Biochemist: The target is a bacterial radical SAM core domain-containing protein: MNTKPIKGTREWAVAEINCSLGCPNDCRYCYARAAALRSGKIAGPGEWKECVVLAQDPALAARRYGGQIMFPSVHDIVEENIDASVKLLKSLLGAGNRVLIVSKPRLACIKSLCAELVEFRDNIQFRFTITARDDAILRFWEPGAPSYRERVASLEYAFAHGFTTSVSVEPMLDFPDVVAMVYQLLPYVSATVWLGKMNKIDERIRTDSARTEEEIARIKKGQADKNICALYHQLKELAQIRWKESIKSVVGLPLVQEPGLDI

The starting binder is a nanobody: QVQLQESGGGLVQPGGSLRLSCAASGSISKFNNLGWYRQAPGKQRELVAAITNNGYTNYADSVKGRFTISRDNAKNTVYLQMNSLKPEDTAVYYCTAISSKEAAAYWGQGTQVTVSS

This is the structural model for those sequences.
Amino acid sequence: MNTKPIKGTREWAVAEINCSLGCPNDCRYCYARAAALRSGKIAGPGEWKECVVLAQDPALAARRYGGQIMFPSVHDIVEENIDASVKLLKSLLGAGNRVLIVSKPRLACIKSLCAELVEFRDNIQFRFTITARDDAILRFWEPGAPSYRERVASLEYAFAHGFTTSVSVEPMLDFPDVVAMVYQLLPYVSATVWLGKMNKIDERIRTDSARTEEEIARIKKGQADKNICALYHQLKELAQIRWKESIKSVVGLPLVQEPGLDI
Amino acid sequence: QVQLQESGGGLVQPGGSLRLSCAASGSISKFNNLGWYRQAPGKQRELVAAITNNGYTNYADSVKGRFTISRDNAKNTVYLQMNSLKPEDTAVYYCTAISSKEAAAYWGQGTQVTVSS
């Protein structure tokens, strides 16, 4: 009997579907970039910014899964892949799947998704990654990703158009500001706000400058166990809050044993 | 600061209706989100309905089509009209108000709703 706890994307989904290799957002903490470097799919980190749309197997794109599926998990939805994303999502949703759509949201892409997928609205949940309000922090860690204002505009747009909305604050890039940001976003969240630590910092982050060293130290200090416990006590009474495994394990919450429960 | 007081709970037969009210001690126009949560014995608190300052509403799937949230800024009151009540709706219902500016949530003391078969 395997009792290994569920973590990462499997906390949210029974399967992950993707349509491209690489991501123009080029986040410094990206696990997919780190994995691509280790496996040799890219020769260096500079190649990751090139978003390459991949051919999709039509049978897999039309498959019915036994639970919520996540699209995408190793890239974001960007201008370079929006047409492929819409096509794949129509196929998955047309097969009767419930789809969790995850991205650092670009407003033009979200508008296109909302317009093209309106007939499937009841089977869609958006989960937008919003990691800080300070654009200087965002530009350092997520240099190609949208500003805070654009991400909030995307969240409000999806919410106003009747889609189920949620937020992922993973990683928490500006720990002292997390609670204030959560309260600013909550009016436009119809489902959940997920909070999670930056994981595997020493493994994933290339220490390429004094600025990066300072940022790593700031992140580690902010997400120290004492501060995580304080964060938990500040927000635990809000029913919309969800805690990634990295926080559950610090505060002693039960870890999930089955994939895709979204709890 | 702001205090929220629920009223209108009680015992009702399945299929019946109740209207919950939540009176605020101050202006509700400053809140970005007003809502109703509920908690049944042995269960976690869940969102039932919410309304933004722009008038957008959000409902739990289990209550869509049966419950309606509304607000009256002049009376500083938020309402939850509950129709076609089921035993599964039995819970303590809490009014909430969220201020993004203050980064705070305000909670009422709760009102019991019991739907007895």

Where do they meet?

Structural biologist: Numbering each chain sequentially, the binder's CDR2 loop covers target Phe159 and Ala160, CDR1 meets target Pro187, and CDR3 lies along the target helix bearing Tyr183. All structures and outcomes here are computed and would need experimental confirmation. Each variant is compared with the template, the best design so far.

Biochemist: What does asparagine 32 to valine do in CDR1?

Structural biologist: Asn32 grazes target Pro187. The modelled interface deteriorates sharply, with no reliable placement of the binder. So light a contact doesn't explain that.

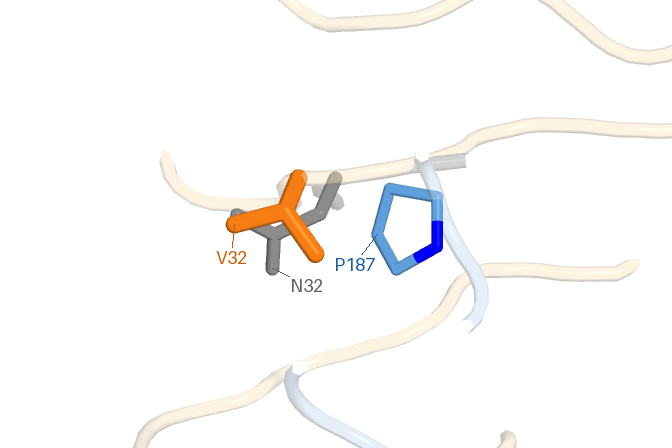
Asparagine 32 to valine beside target Pro187, with the old side chain gray, the new one orange and target residues blue. In every panel, a dashed line is a polar contact in that particular model; the text follows the consensus of the predictions, so the two can differ.

Biochemist: And serine 100 to leucine, in CDR3?

Structural biologist: Ser100 hydrogen-bonds to the target's Tyr183 backbone and touches its Gln184. The variant is far inferior by the score and finds no convincing pose. Leucine may be too bulky so near the helix.

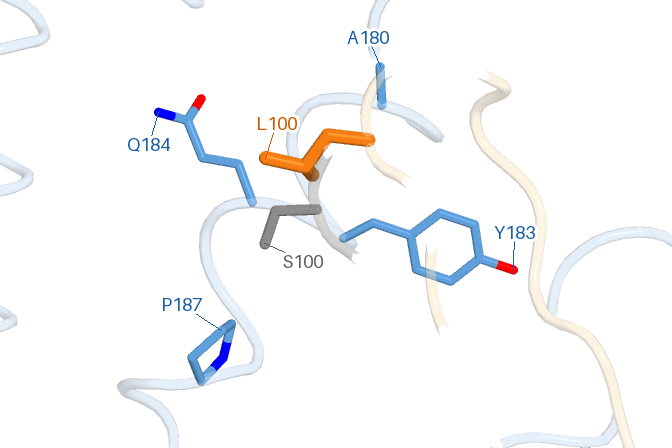
Serine 100 to leucine, with target Tyr183 and Gln184.

Biochemist: Threonine 52 to leucine, in CDR2?

Structural biologist: Thr52 rests against target Phe159 and Pro187. The predicted effect is strongly negative. Docking becomes uncertain, perhaps because the longer side chain crowds those rings.

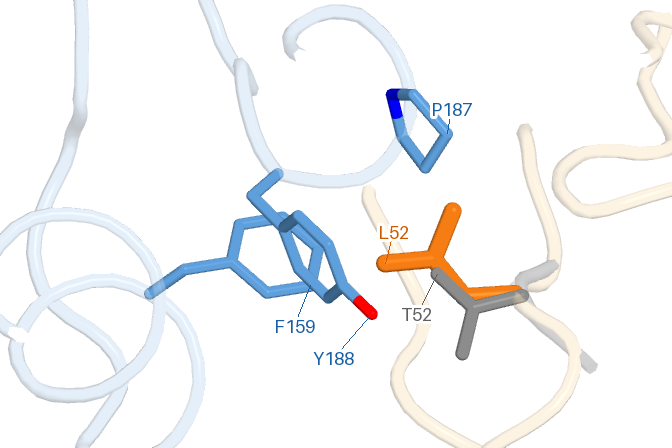
Threonine 52 to leucine, overlaid on the template's pose, with target Phe159 and Pro187.

Biochemist: Alanine 104 to proline?

Structural biologist: Ala104 brushes target Tyr183. This variant underperforms badly in silico, without a dependable pose. Proline's rigid ring may distort CDR3.

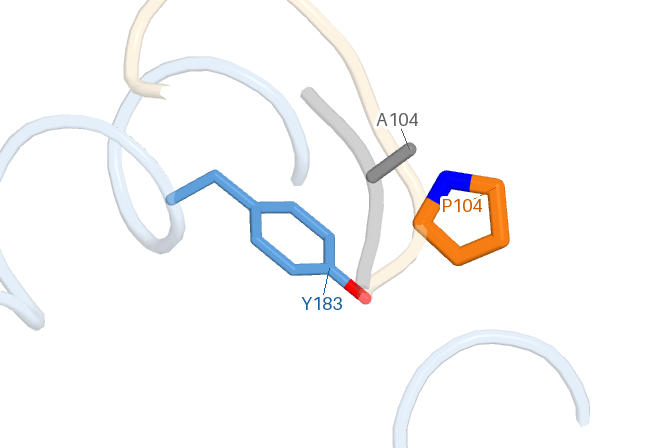
Alanine 104 to proline, overlaid on the template's pose, with target Tyr183.

Biochemist: What about serine 99 to asparagine?

Structural biologist: Ser99, in CDR3, also skims target Tyr183. The modelled interface deteriorates severely and no clear pose emerges, which the contacts leave unexplained.

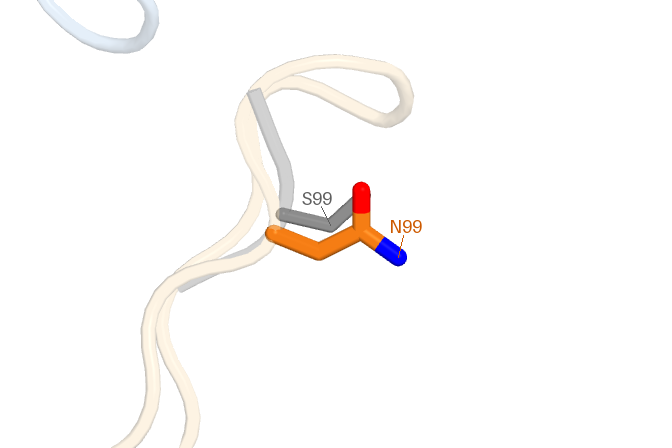
Serine 99 to asparagine in the binder.

Biochemist: Serine 100 to alanine?

Structural biologist: That removes the hydroxyl bonded to target Tyr183's backbone. The variant is superior by the score and becomes the template. Ala100 lies against target Tyr183 and Gln184, and binder Trp107 gains target Glu237 and Leu238, while binder Ile98 loses target Leu186 and binder Ala103 loses target Tyr183. Given the leucine result, small size seems to matter more here than the hydrogen bond.

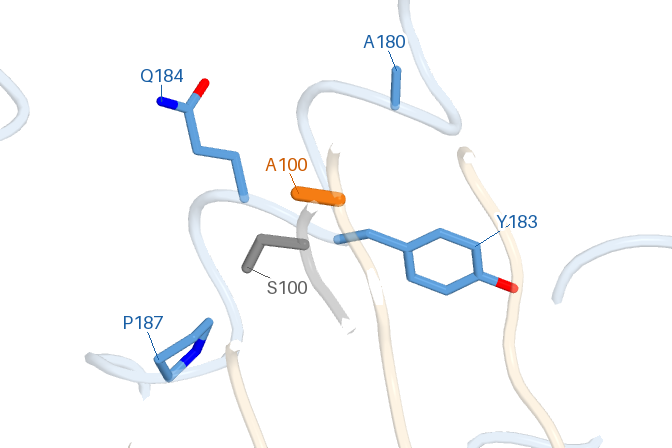
Serine 100 to alanine, with target Tyr183 and Gln184.

Biochemist: Asparagine 33 to arginine, in CDR1?

Structural biologist: Asn33 sits against target Pro187. The modelled interface improves, and the substitution is kept. Arg33 retains that contact and hydrogen-bonds to the target backbone at Pro187 and Val189. The pose shifts: binder Leu47 meets target Ser190 and binder Thr52 meets target Phe159 and Tyr188, while binder Tyr37 loses packing against target Ala239 and Gln240, and binder Arg45 loses its salt bridge to target Glu237. Arginine's reach and multiple donors probably suit the backbone carbonyls.

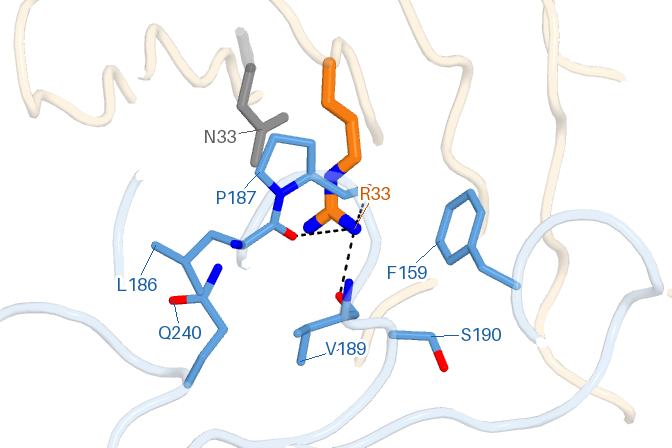
Asparagine 33 to arginine, with target Leu186, Pro187 and Val189.

Biochemist: Threonine 57 to serine?

Structural biologist: Thr57, in CDR2, scarcely reaches target Phe159 and Ala160. The predicted effect is neutral, so the template stays. Serine is equally peripheral, although binder Tyr37 regains packing with target Gln240.

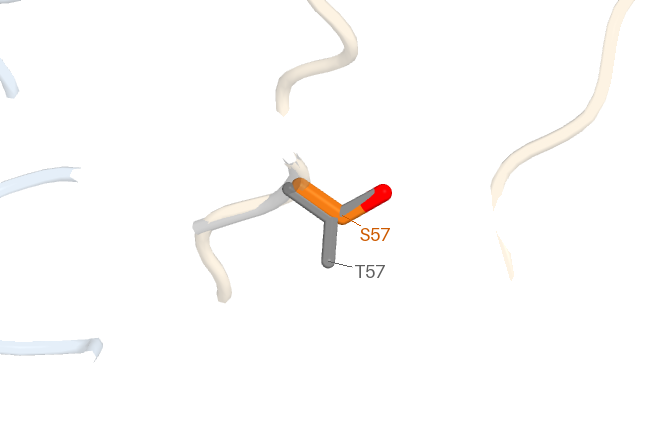
Threonine 57 to serine in the binder.

Biochemist: Alanine 104 to leucine?

Structural biologist: Ala104 has only its glancing contact with target Tyr183. The variant is about level by the score and isn't kept. Leucine touches just as lightly, and binder Tyr37 again picks up target Gln240. Proline's problem was therefore probably backbone geometry rather than size.

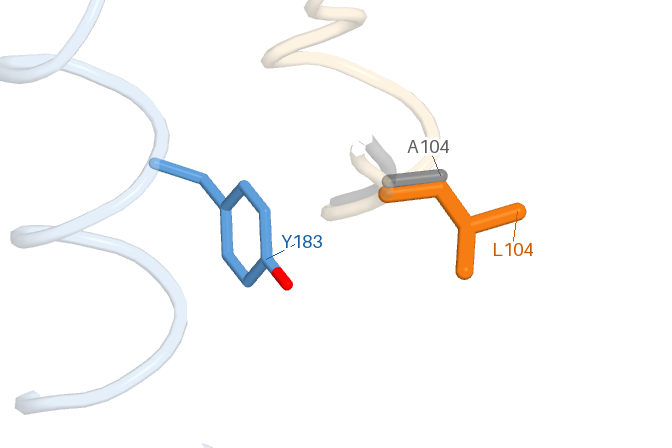
Alanine 104 to leucine, with target Tyr183.

Biochemist: Next door, alanine 103 to glutamate?

Structural biologist: In the current template, Ala103 contacts target Tyr183. The variant outperforms it in silico and replaces it. Glu103 spans target Ala180 and Tyr183 without a salt bridge, suggesting that the longer chain helps by covering more helix.

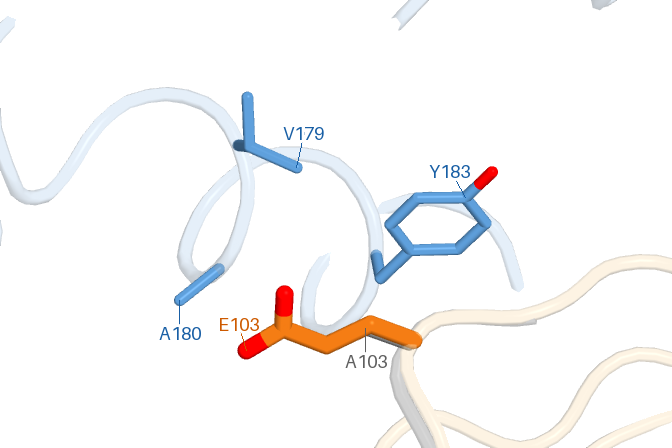
Alanine 103 to glutamate, with target Ala180 and Tyr183.

Biochemist: Alanine 50 to tyrosine?

Structural biologist: Ala50, in CDR2, just reaches target Phe159. The predicted effect is heavily negative, leaving no trustworthy pose. There is probably no room for a ring.

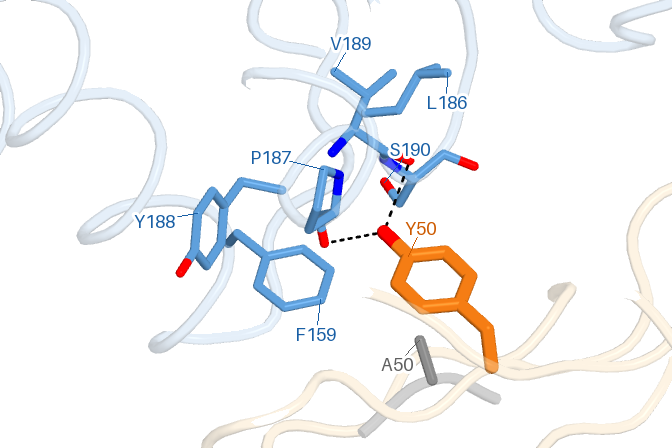
Alanine 50 to tyrosine, with target Phe159, Pro187 and Ser190.

Biochemist: Tyrosine 56 to phenylalanine?

Structural biologist: Tyr56 lies across target Phe159, Ala160 and Tyr188. The modelled interface holds steady, and tyrosine stays. Phenylalanine makes the same contacts, so the ring apparently does the work.

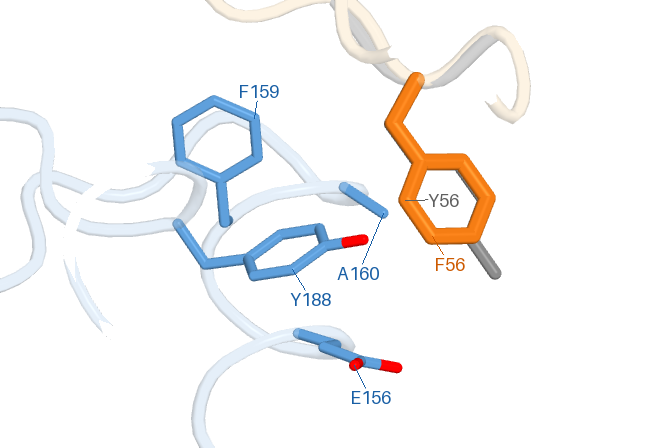
Tyrosine 56 to phenylalanine, with target Phe159, Ala160 and Tyr188.

Biochemist: Asparagine 53 to glutamate, also in CDR2?

Structural biologist: Asn53 lightly touches target Tyr188. Performance in silico is similar, so the template stands. Glu53 has no persistent target contact, and binder Tyr56 loses target Tyr188, seemingly at little cost.

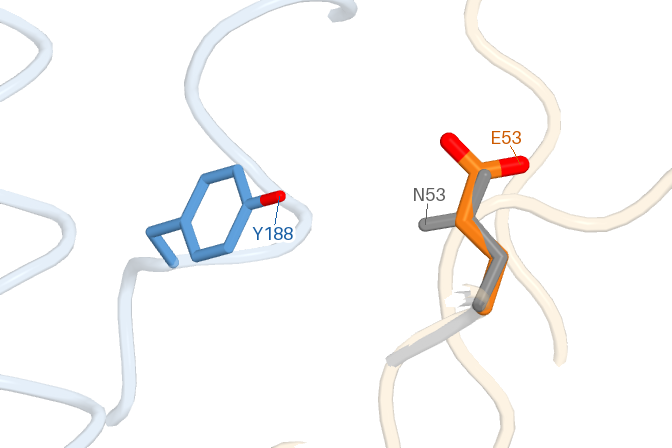
Asparagine 53 to glutamate, with target Tyr188.

Biochemist: How about asparagine 58 to aspartate?

Structural biologist: Asn58, in CDR2, leans on target Phe159 and hydrogen-bonds to the target backbone there and at Phe163. By the score, this variant is far inferior. Asp58 touches target Phe159 and Ser190 but makes neither bond. Binder Leu47 and Asp61 lose target Ser190 and Asp122 respectively, though binder Tyr37 gains target Ala239. The likely cause is that aspartate, despite its similar shape, cannot donate hydrogen bonds to carbonyls.

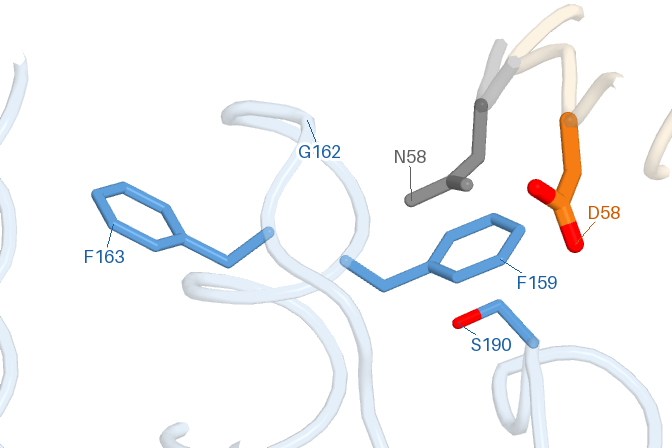
Asparagine 58 to aspartate, with target Phe159, Phe163 and Ser190.

Biochemist: Threonine 57 to leucine?

Structural biologist: Thr57 sits at the fringe of target Phe159 and Ala160. The variant roughly ties by the score and isn't adopted. Leucine, like serine, hardly engages them, suggesting this side chain matters little.

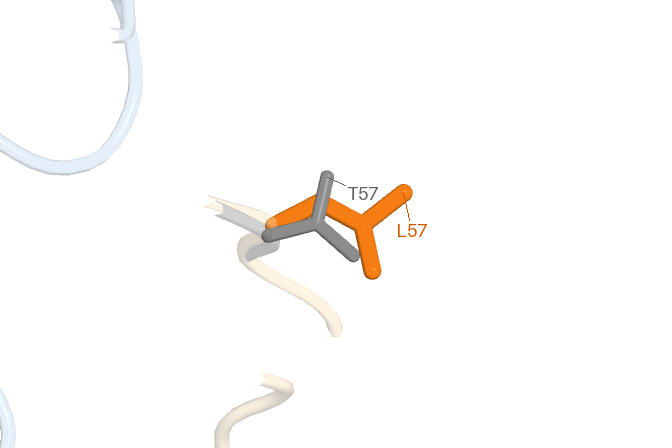
Threonine 57 to leucine in the binder.

Biochemist: Isoleucine 98 to tryptophan, in CDR3?

Structural biologist: Ile98 now nestles against target Leu186 and Pro187. The modelled interface deteriorates greatly, with no credible docking. Tryptophan is presumably too large for this hydrophobic spot.

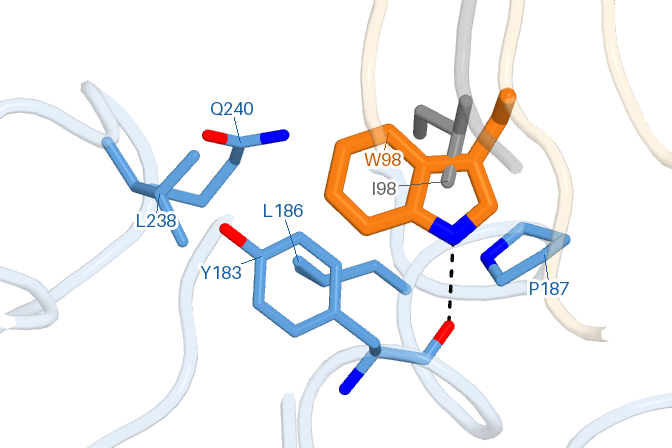
Isoleucine 98 to tryptophan, with target Tyr183, Leu186 and Pro187.

Biochemist: Glutamate 103 to proline?

Structural biologist: Glu103 covers target Ala180 and Tyr183. The variant underperforms by a wide margin in silico, and its placement is uncertain. Since alanine is tolerated here, proline probably disturbs the loop's backbone.

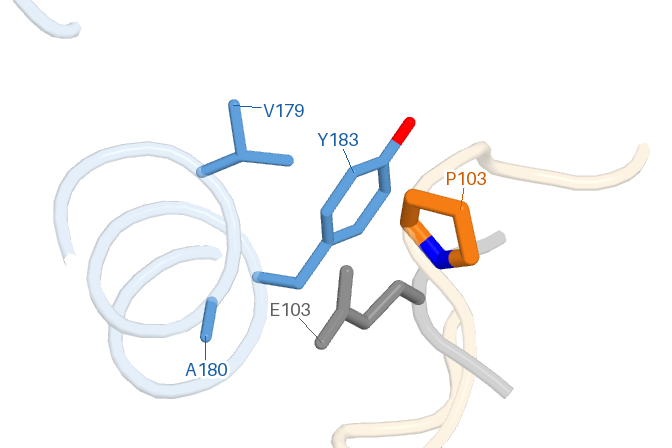
Glutamate 103 to proline, overlaid on the template's pose, with target Ala180 and Tyr183.

Biochemist: Which design is best overall?

Structural biologist: The one combining serine 100 to alanine, asparagine 33 to arginine and alanine 103 to glutamate. It is far superior to the start by the score, with a confidently predicted interface: QVQLQESGGGLVQPGGSLRLSCAASGSISKFNRLGWYRQAPGKQRELVAAITNNGYTNYADSVKGRFTISRDNAKNTVYLQMNSLKPEDTAVYYCTAISAKEEAAYWGQGTQVTVSS

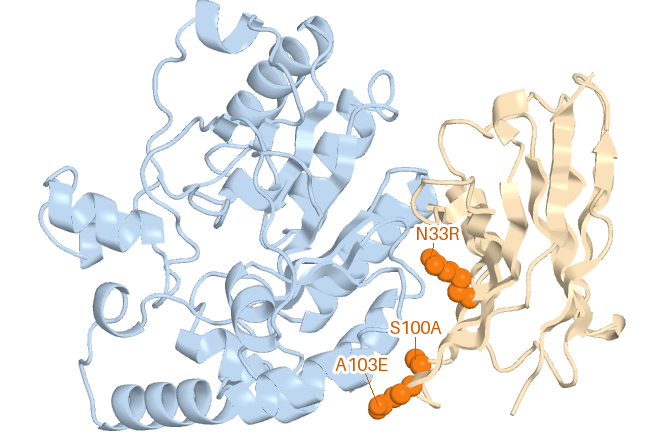
The final complex, with the target pale blue, the binder pale orange and binder Arg33, Ala100 and Glu103 as orange spheres.

Biochemist: So what does this target want from a binder?

Structural biologist: The predictions favor hydrogen-bond donors facing its backbone: binder Arg33 for target Leu186, Pro187 and Val189, and binder Asn58 for target Phe159 and Phe163. Around target Phe159, they favor an aromatic ring at binder position 56 and compact residues at 50 and 52. In CDR3, they favor a medium-sized hydrophobic residue at 98, a small one at 100 and glutamate's reach at 103. The binder's framework contributes too, with Tyr37 bonding to target Gln240 and Leu47 touching target Ser190.

Binder positions 53, 57 and 104 tolerate some change without predicted gain, while Asn32 and Ser99 look best left alone. The predictions disfavor bulk at 50, 52, 98 and 100, aspartate at 58, and proline at 103 or 104.